# Fitting an antibody to a phosphopantetheine-binding protein

The surface covered on this target, a phosphopantetheine-binding protein from Actinomycetes, was largely helical, with a hydrophobic patch beside a loop and helix rich in acidic residues. The binder was an antibody Fv, numbered here sequentially along each chain.

Target sequence: MSVDVFAFLVDALKSMNYDTSSVTRETALGANGLELESLAVAEVSIQVEDAYGVRFDEDEAERLAMMTVGDLADEITARMGQK

Starting design: VH: EVQLVESGGGLVQPGGSLRLSCAASGFIFIVSKMNWVRQAPGKGLEWVGEIERRAGTYTTHYAESVKGRFTISRDDSKNSLYLQMNSLKTEDTAVYYCARGSGYLLFVSPEVNASAPWGQGTTVTVSS VL: DIVMTQTPLSLSVTPGQPASISCKSSQSLLSKYGVNRLNWVLQKPGQSPQRLIYEASRRASGVPDRFSGSGSGTDFTLKISRVEAEDVGVYYCMQDLGPWTFGQGTKLEIK

Computed backbone of the complex, before any changes:
């Protein structure tokens, strides 16, 4: 389940023409990592909600910005179980 | 540059209908909750309703004073927000503003969404 | 509905002097993620409203640092450290924890 979510996130980033060849679970989402543009963040957020029924409130944005791709995958997986 | 431009206001008789539009630019519209707010002459601000995208559909909520008479919709492909007003009453006379509310963002700084644009407003006058 | 109560409703200030506006909510505005969902909005004469402060204490883009917000839960304050002529207008507190509700407004005038 969480492995599938990580692969999903990588695929979403690749579809938006981000270079994912070096992306691992430890890759940071923000500074010193992917540094996603707002449009990419919006698109990933939409895809995650559409695929997994998981959304994040804007009140969480600062906490989420400190995550790695792996952290985000684990967070999404945890919230899928809470529906 | 963030912009919201309302249009479609005018003079209408009680019982009539009117459709307001709001054109948005300069922010990520599809992940933004959008609101309609009105201000009757000489009065304070009154929330009318909201719309947001949730899991491929749209969720709306309305002030009790307009529920059943007003319908909010949006076209995310055109960055446009709409207010369909039916069964208008004289107490609906106001300047109507669209306003960006909070949205959902996966991992972007709150400063990116710190802008809280309000449009210039469009005037609706309901009188016989 | 969450009721928002502002004091004072009218304020006359000598330019360069500080101003302070209080807002009380009928219930806590603290979200489950620890964020206070309180905003301060200014409507200048003849203009549309503009947000000054969000999340109780964060300044919106382009807002001068003489504006500051503070408070938590049910009690909030907007302060202007040195009032300037351009600050005249009506100040509203507004909550967005639920369906938006506004305070009555505080009219700020230059003395």
């Amino acid at each position: 389940m969480s492995v599938d979510v990580f692969a999903f996130l990588v695929d979403a980033l690749k579809s938006m023409n981000y270079d994912t060849s070096s992306v691992t679970r430890e890759t940071a989402l923000g500074a010193n990592g992917l540094e996603l543009e707002s449009l990419a963040v919006a698109e990933v957020s939409i895809q995650v909600e559409d695929a997994y029924g998981v959304r994040f409130d804007e009140d969480e944005a600062e906490r989420l910005a400190m995550m790695t791709v792996g952290d985000l995958a684990d967070e999404i997986t945890a919230r899928m179980g809470q529906k | 540059e963030v912009q919201l431009v309302e249009s479609g206001g005018g003079l209408v008789q009680p019982g009539g209908s009117l459709r307001l539009s709001c054109a948005a630019s300069g922010f990520i519209f599809i992940v933004s909750k959008m609101n309609w707010v009105r201000q009757a002459p000489g009065k304070g601000l009154e929330w009318v309703g909201e719309i947001e995208r949730r899991a491929g559909t749209y969720t709306t909520h309305y002030a009790e004073s307009v529920k059943g008479r007003f319908t909010i919709s949006r076209d995310d492909s055109k960055n446009s927000l709409y207010l369909q007003m039916n069964s208008l009453k004289t107490e609906d006379t106001a300047v109507y503003y669209c306003a960006r509310g909070s949205g959902y963002l996966l991992f972007v700084s709150p400063e990116v969404n710190a802008s809280a644009p309000w449009g210039q407003g469009t005037t609706v006058t309901v009188s016989s | 509905d969450i009721v928002m109560t502002q004091t004072p409703l009218s304020l006359s200030v000598t330019p360069g002097q500080p101003a302070s506006i209080s807002c009380k909510s009928s219930q806590s505005l603290l979200s489950k993620y620890g964020v206070n969902r309180l905003n301060w909005v200014l409507q200048k004469p003849g203009q549309s409203p503009q947000r000054l402060i969000y999340e109780a204490s964060r300044r919106a883009s382009g807002v001068p640092d003489r504006f500051s917000g503070s408070g938590s839960g049910t009690d909030f304050t907007l302060k202007i450290s040195r009032v300037e002529a351009e600050d005249v207008g009506v100040y509203y507190c507004m909550q967005d924890l639920g369906p938006w509700t506004f305070g009555q407004g505080t009219k700020l005038e230059i003395k």

At the start, CDR-H3 lay across the hydrophobic patch, CDR-H1 rested on target A42 and I46, CDR-H2 met target E49, D50 and R55, and the light chain gathered around target D59. All structures and binding effects here were computed, not observed.

## Round 1: heavy-chain V112F

Heavy-chain V112, in CDR-H3, had no lasting contact with the target. The binder with V112F was predicted to match the start, which remained the working design. Phenylalanine found no steady partner either, probably explaining the indifference.

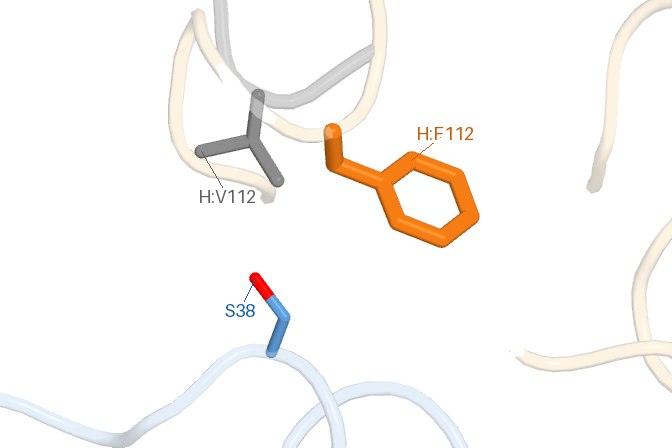
Heavy-chain V112F and target S38, with the old side chain gray, the new one orange and the target blue. Each close-up shows one of several predicted models, with close polar atoms joined by dashes; the text counts only contacts that most of the models share.

## Round 2: heavy-chain S102K + G103I

In CDR-H3, S102 grazed target E58, while G103 hydrogen-bonded to it through the backbone. Predicted affinity after S102K + G103I stood far above that of the working design, and both swaps were kept.

The lysine formed a salt bridge with target D57 and lay against E58, while the isoleucine retained a backbone hydrogen bond to E58. A positive charge plausibly suited this acidic stretch, and replacing glycine may have stiffened the loop, but neither swap was tested alone.

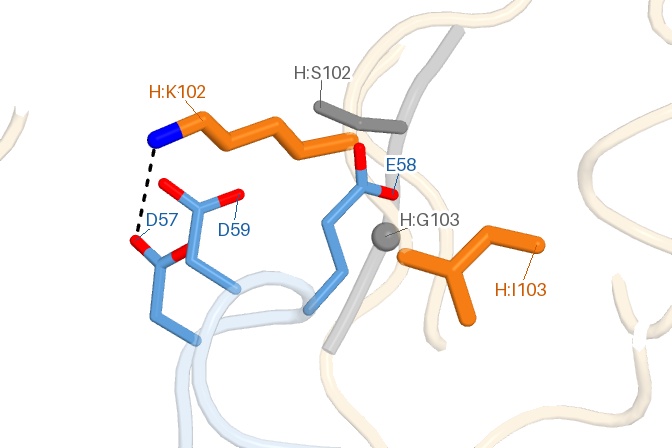
Heavy-chain S102K + G103I with target D57, E58 and D59.

## Round 3: heavy-chain R54D + light-chain Y33W

Heavy-chain R54, in CDR-H2, paired with target E49 but lay against the like-charged R55. Light-chain Y33, in CDR-L1, covered target D57, D59 and E60. The swaps were modelled as binding-neutral and left behind.

Aspartate paired with target R55 but now faced E49, apparently trading one repulsion for another. Tryptophan covered the same residues as tyrosine, without its hydrogen bond to target E60.

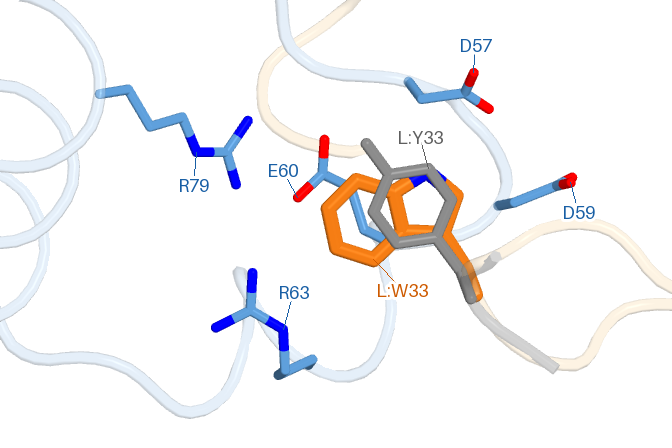
Light-chain Y33W with target D57, D59, E60, R63 and R79.

## Round 4: heavy-chain N113L

N113, in CDR-H3, only brushed target E58. The computed effect of N113L on binding was favorable, and it joined the working design. Leucine settled against target E58, perhaps using the nonpolar stem of the glutamate, with no contact changes elsewhere.

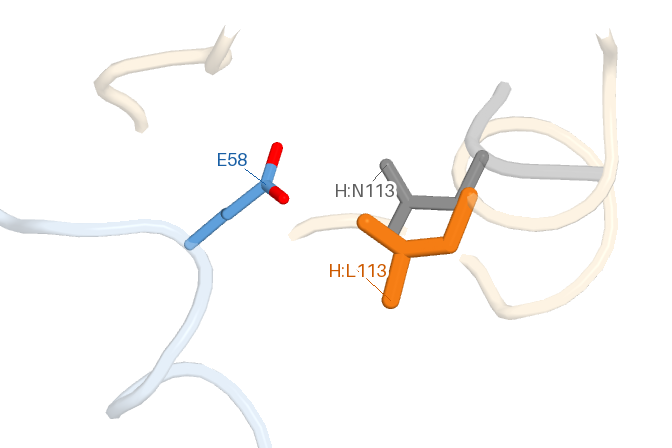
Heavy-chain N113L with target E58.

## Round 5: heavy-chain G101W + L113R

In CDR-H3, G101 scarcely reached target E58, while L113 rested on it. The binder bearing G101W + L113R was predicted to stick far worse than the working design, and was dropped.

Arginine gained a salt bridge to target E62, while tryptophan added no real contact. Heavy-chain K102 lost a salt bridge to target D59, and heavy-chain I103 and L105 lost backbone pairing with target E58 and F56. Tryptophan's bulk may have distorted the loop, though arginine could share the blame.

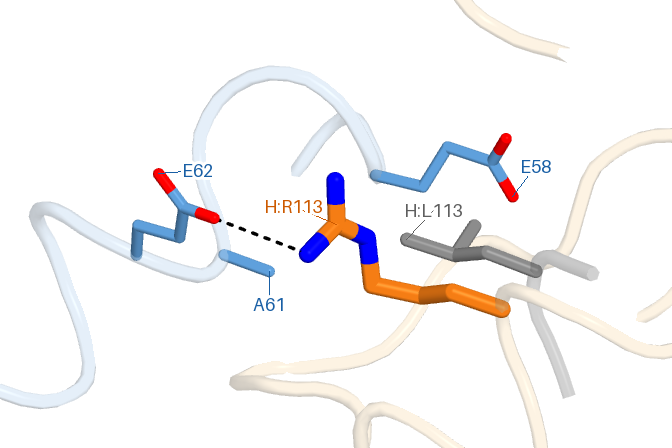
Heavy-chain L113R with target E58, A61 and E62.

## Round 6: heavy-chain I103Y + L105N

In CDR-H3, I103 paired with the backbone of target E58; L105 did so with target F56 and leaned on V41 and A42. Upon I103Y + L105N, the modelled complex formed about as readily, so the working design stood.

Both backbone pairings survived. Tyrosine lay against target E58, and asparagine added hydrogen bonds to target A42 and S45, which may only have repaid the cost of shedding water.

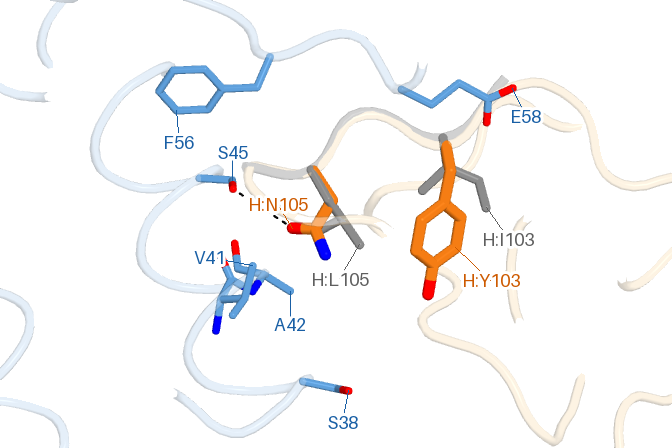
Heavy-chain I103Y + L105N with target S38, V41, A42, S45, F56 and E58.

## Round 7: heavy-chain L106G

L106, in CDR-H3, nestled among target F56, L64 and L72, its backbone hydrogen-bonded to S45. The binder with L106G underperformed the working design in the prediction and was set aside. Glycine made only glancing contacts, and heavy-chain L105 lost its backbone pairing. Removing the side chain probably emptied a hydrophobic pocket and loosened the loop.

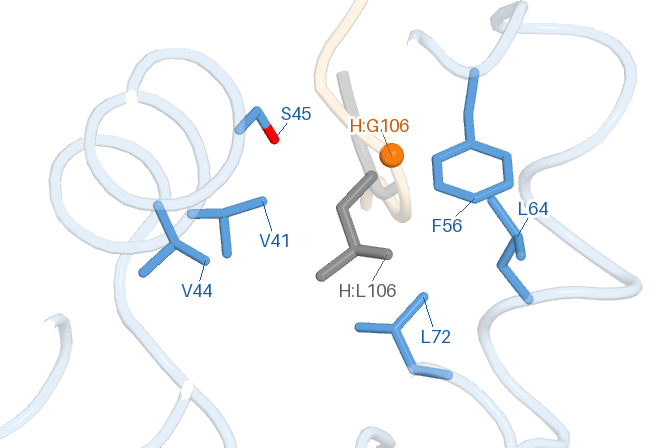
Heavy-chain L106G with target V41, V44, S45, F56, L64 and L72.

## Round 8: heavy-chain Y104L

Y104, in CDR-H3, lay across target R55 and D57. Computed affinity after Y104L fell below that of the working design, so tyrosine stayed. Leucine merely skimmed those residues, and the links from heavy-chain K102 to target D59 and from heavy-chain L105 to target F56 disappeared. The broad ring likely covered this loop better and steadied its own neighbors.

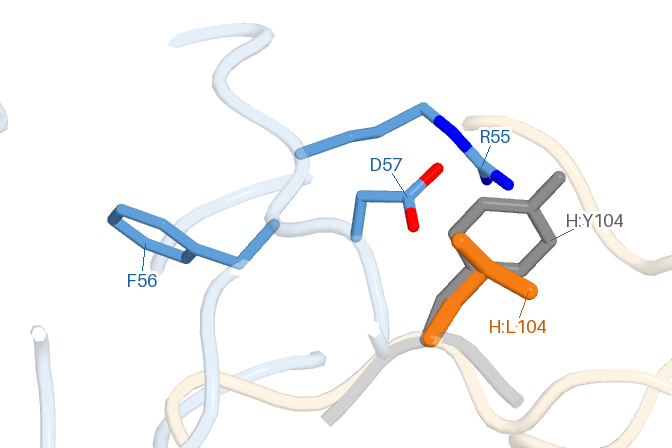
Heavy-chain Y104L with target R55, F56 and D57.

## Round 9: heavy-chain L105H + light-chain V35A

Heavy-chain L105 touched target V41 and A42, and light-chain V35, in CDR-L1, touched target D59. Together the swaps were predicted to be binding-neutral, and neither was kept. Both new residues preserved those contacts, and histidine held the backbone pairing with target F56, suggesting loose side-chain requirements at both positions.

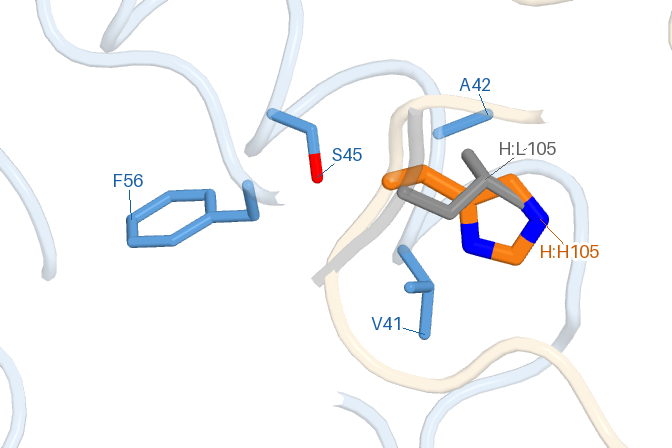
Heavy-chain L105H with target V41, A42, S45 and F56.

## Round 10: heavy-chain F107M + L113K

In CDR-H3, F107 sat against target L29, L36, V41 and A65, and L113 against target E58. The predicted effect of F107M + L113K on binding was favorable, and the pair entered the working design.

Methionine kept the ring's partners except target L29, and lysine hardly reached E58. Heavy-chain K102 and I103, however, gained packing against target D57 and E58. Flexible methionine may have let the loop settle, or lysine may have suited the acidic surroundings; their contributions were not separated.

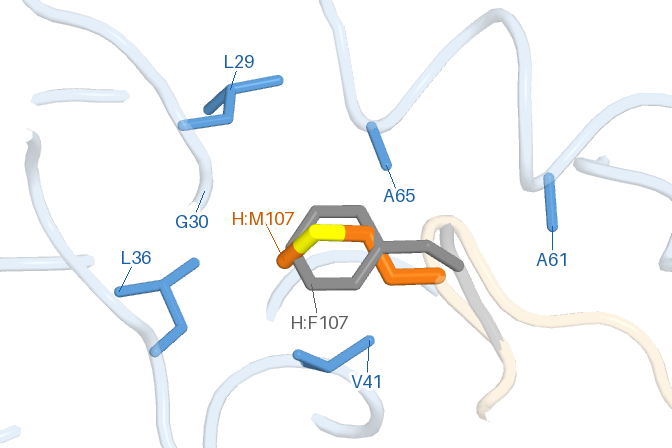
Heavy-chain F107M with target L29, G30, L36, V41, A61 and A65.

## Round 11: heavy-chain I28V + L106I

I28, in CDR-H1, contacted target S38 and A42, while heavy-chain L106 reached target F56, L64 and L72. The binder bearing I28V + L106I was expected to stick less well than the working design, which stayed unchanged.

Valine lost target S38. Isoleucine gained target V44 and S45 but lost L64, and heavy-chain M107 came off target A65. Branching nearer the backbone may have fitted the pocket poorly, although the shorter valine could also have mattered.

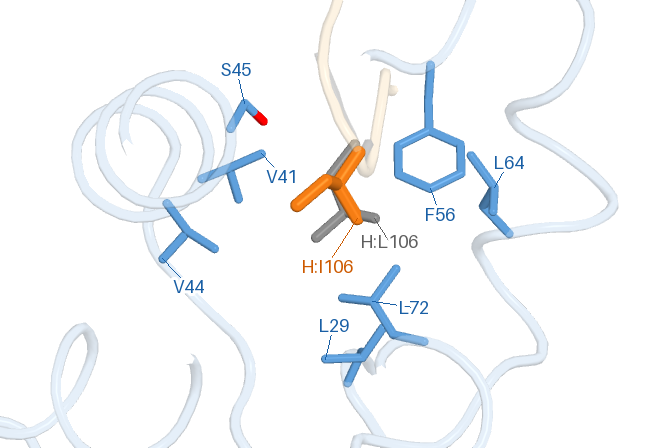
Heavy-chain L106I with target L29, V41, V44, S45, F56, L64 and L72.

## Round 12: heavy-chain R54E + V108F

Heavy-chain R54 lay beside target R55, and V108, in CDR-H3, against target E58 and A61. Upon R54E + V108F, the complex was predicted to form less readily, and the pair was discarded.

Glutamate made a salt bridge with target R55, and phenylalanine kept valine's partners. Yet heavy-chain Y104 and L105 lost contacts with target F56, and heavy-chain K102 its bridge to target D59. The larger ring may have displaced CDR-H3, but it was never tested alone.

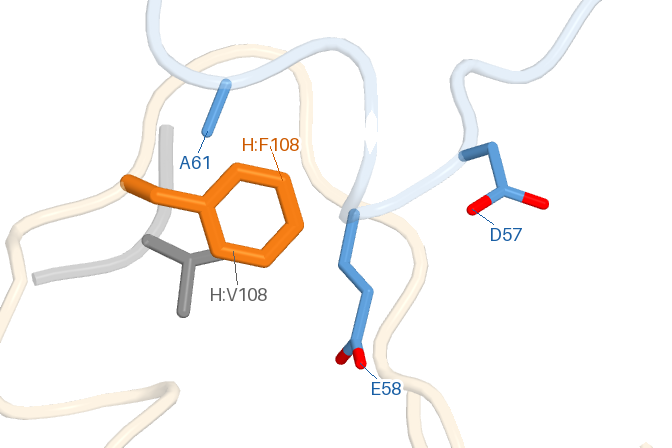
Heavy-chain V108F with target D57, E58 and A61.

## Round 13: heavy-chain E52Y

E52, in CDR-H2, formed a salt bridge with target R55. The binder with E52Y matched the working design in predicted binding and was not adopted. Tyrosine rested against that arginine instead, while heavy-chain R54 bonded to target E49 and G53, possibly offsetting the lost bridge.

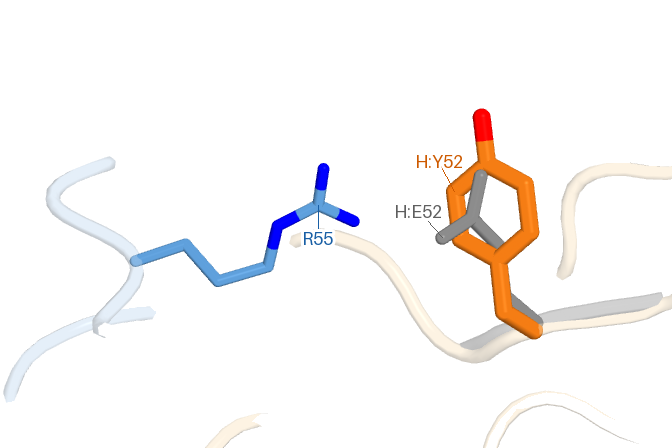
Heavy-chain E52Y with target R55.

## Round 14: heavy-chain R54P + L105A

Heavy-chain R54 touched target R55, and the heavy-chain L105 side chain touched target V41 and A42. Modelled affinity after R54P + L105A stood level with that of the working design, which was retained.

Proline made no steady contact, and alanine kept only the backbone pairing with target F56. That pairing seemed to matter more than the side chain, though relief of the repulsion between arginines could have masked a loss.

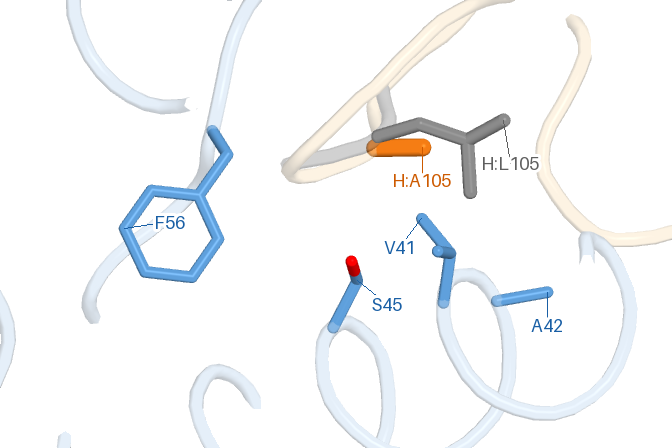
Heavy-chain L105A with target V41, A42, S45 and F56.

## Round 15: light-chain R58K

By this stage R58, in CDR-L2, only grazed target E62. R58K was computed to be binding-neutral and was not carried forward. Lysine offered the same charge and the same faint contact, so presumably little changed.

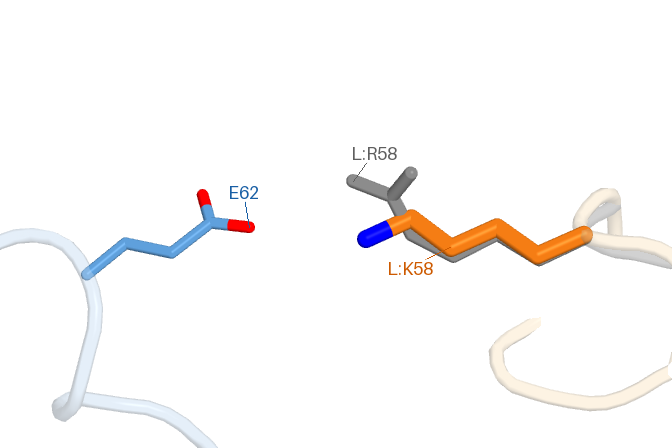
Light-chain R58K with target E62.

## Round 16: heavy-chain R54Y + A55S

In CDR-H2, R54 lay against target R55, and the A55 backbone hydrogen-bonded to target E49. The predicted effect of R54Y + A55S on binding was essentially null, leaving the working design in place. Tyrosine spread over target E49, G53 and R55, and serine added a hydrogen bond to the E49 backbone. The contacts did not explain why this brought no gain.

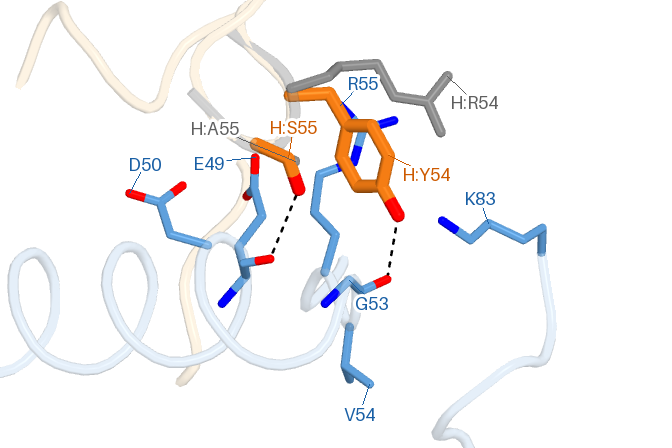
Heavy-chain R54Y + A55S with target E49, D50, G53, V54, R55 and K83.

## What this target wants from a binder

The best design was that of round 10, carrying heavy-chain S102K + G103I + F107M + N113K relative to the start. It was predicted to bind far better than the start, with a confidently modelled interface.

Final design: VH: EVQLVESGGGLVQPGGSLRLSCAASGFIFIVSKMNWVRQAPGKGLEWVGEIERRAGTYTTHYAESVKGRFTISRDDSKNSLYLQMNSLKTEDTAVYYCARGKIYLLMVSPEVKASAPWGQGTTVTVSS VL: DIVMTQTPLSLSVTPGQPASISCKSSQSLLSKYGVNRLNWVLQKPGQSPQRLIYEASRRASGVPDRFSGSGSGTDFTLKISRVEAEDVGVYYCMQDLGPWTFGQGTKLEIK

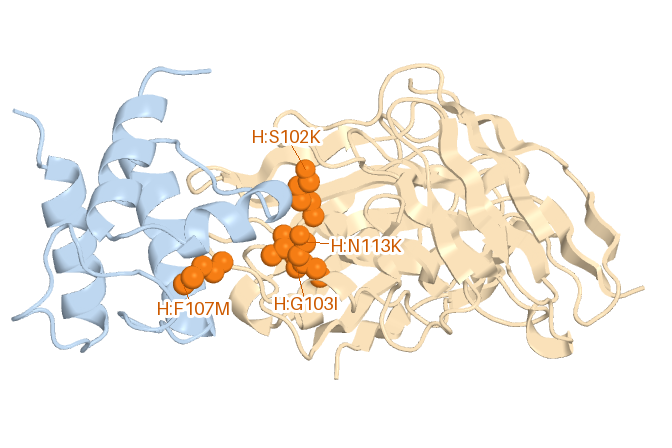
The final complex, with the target pale blue, the binder pale orange and side chains differing from the start as orange spheres.

The predictions favored an interface carried by CDR-H3. Along target D57 to D59, they preferred heavy-chain lysine at 102 together with isoleucine at 103, followed by tyrosine over leucine at 104. In the hydrophobic patch they favored leucine at heavy-chain 106, and methionine at 107 when accompanied by lysine at the peripheral 113. Heavy-chain 105 accepted varied side chains, all retaining backbone pairing with target F56. CDR-H2 and the light chain supplied flanking contacts, but no variant altering them improved predicted binding.

The predictions argued against removing the heavy-chain 106 side chain or the ring at 104. Less certainly, since these swaps came in pairs, they disfavored isoleucine at 106 and bulky rings at 101 or 108. A new salt bridge was not enough when CDR-H3 lost backbone pairing with the target.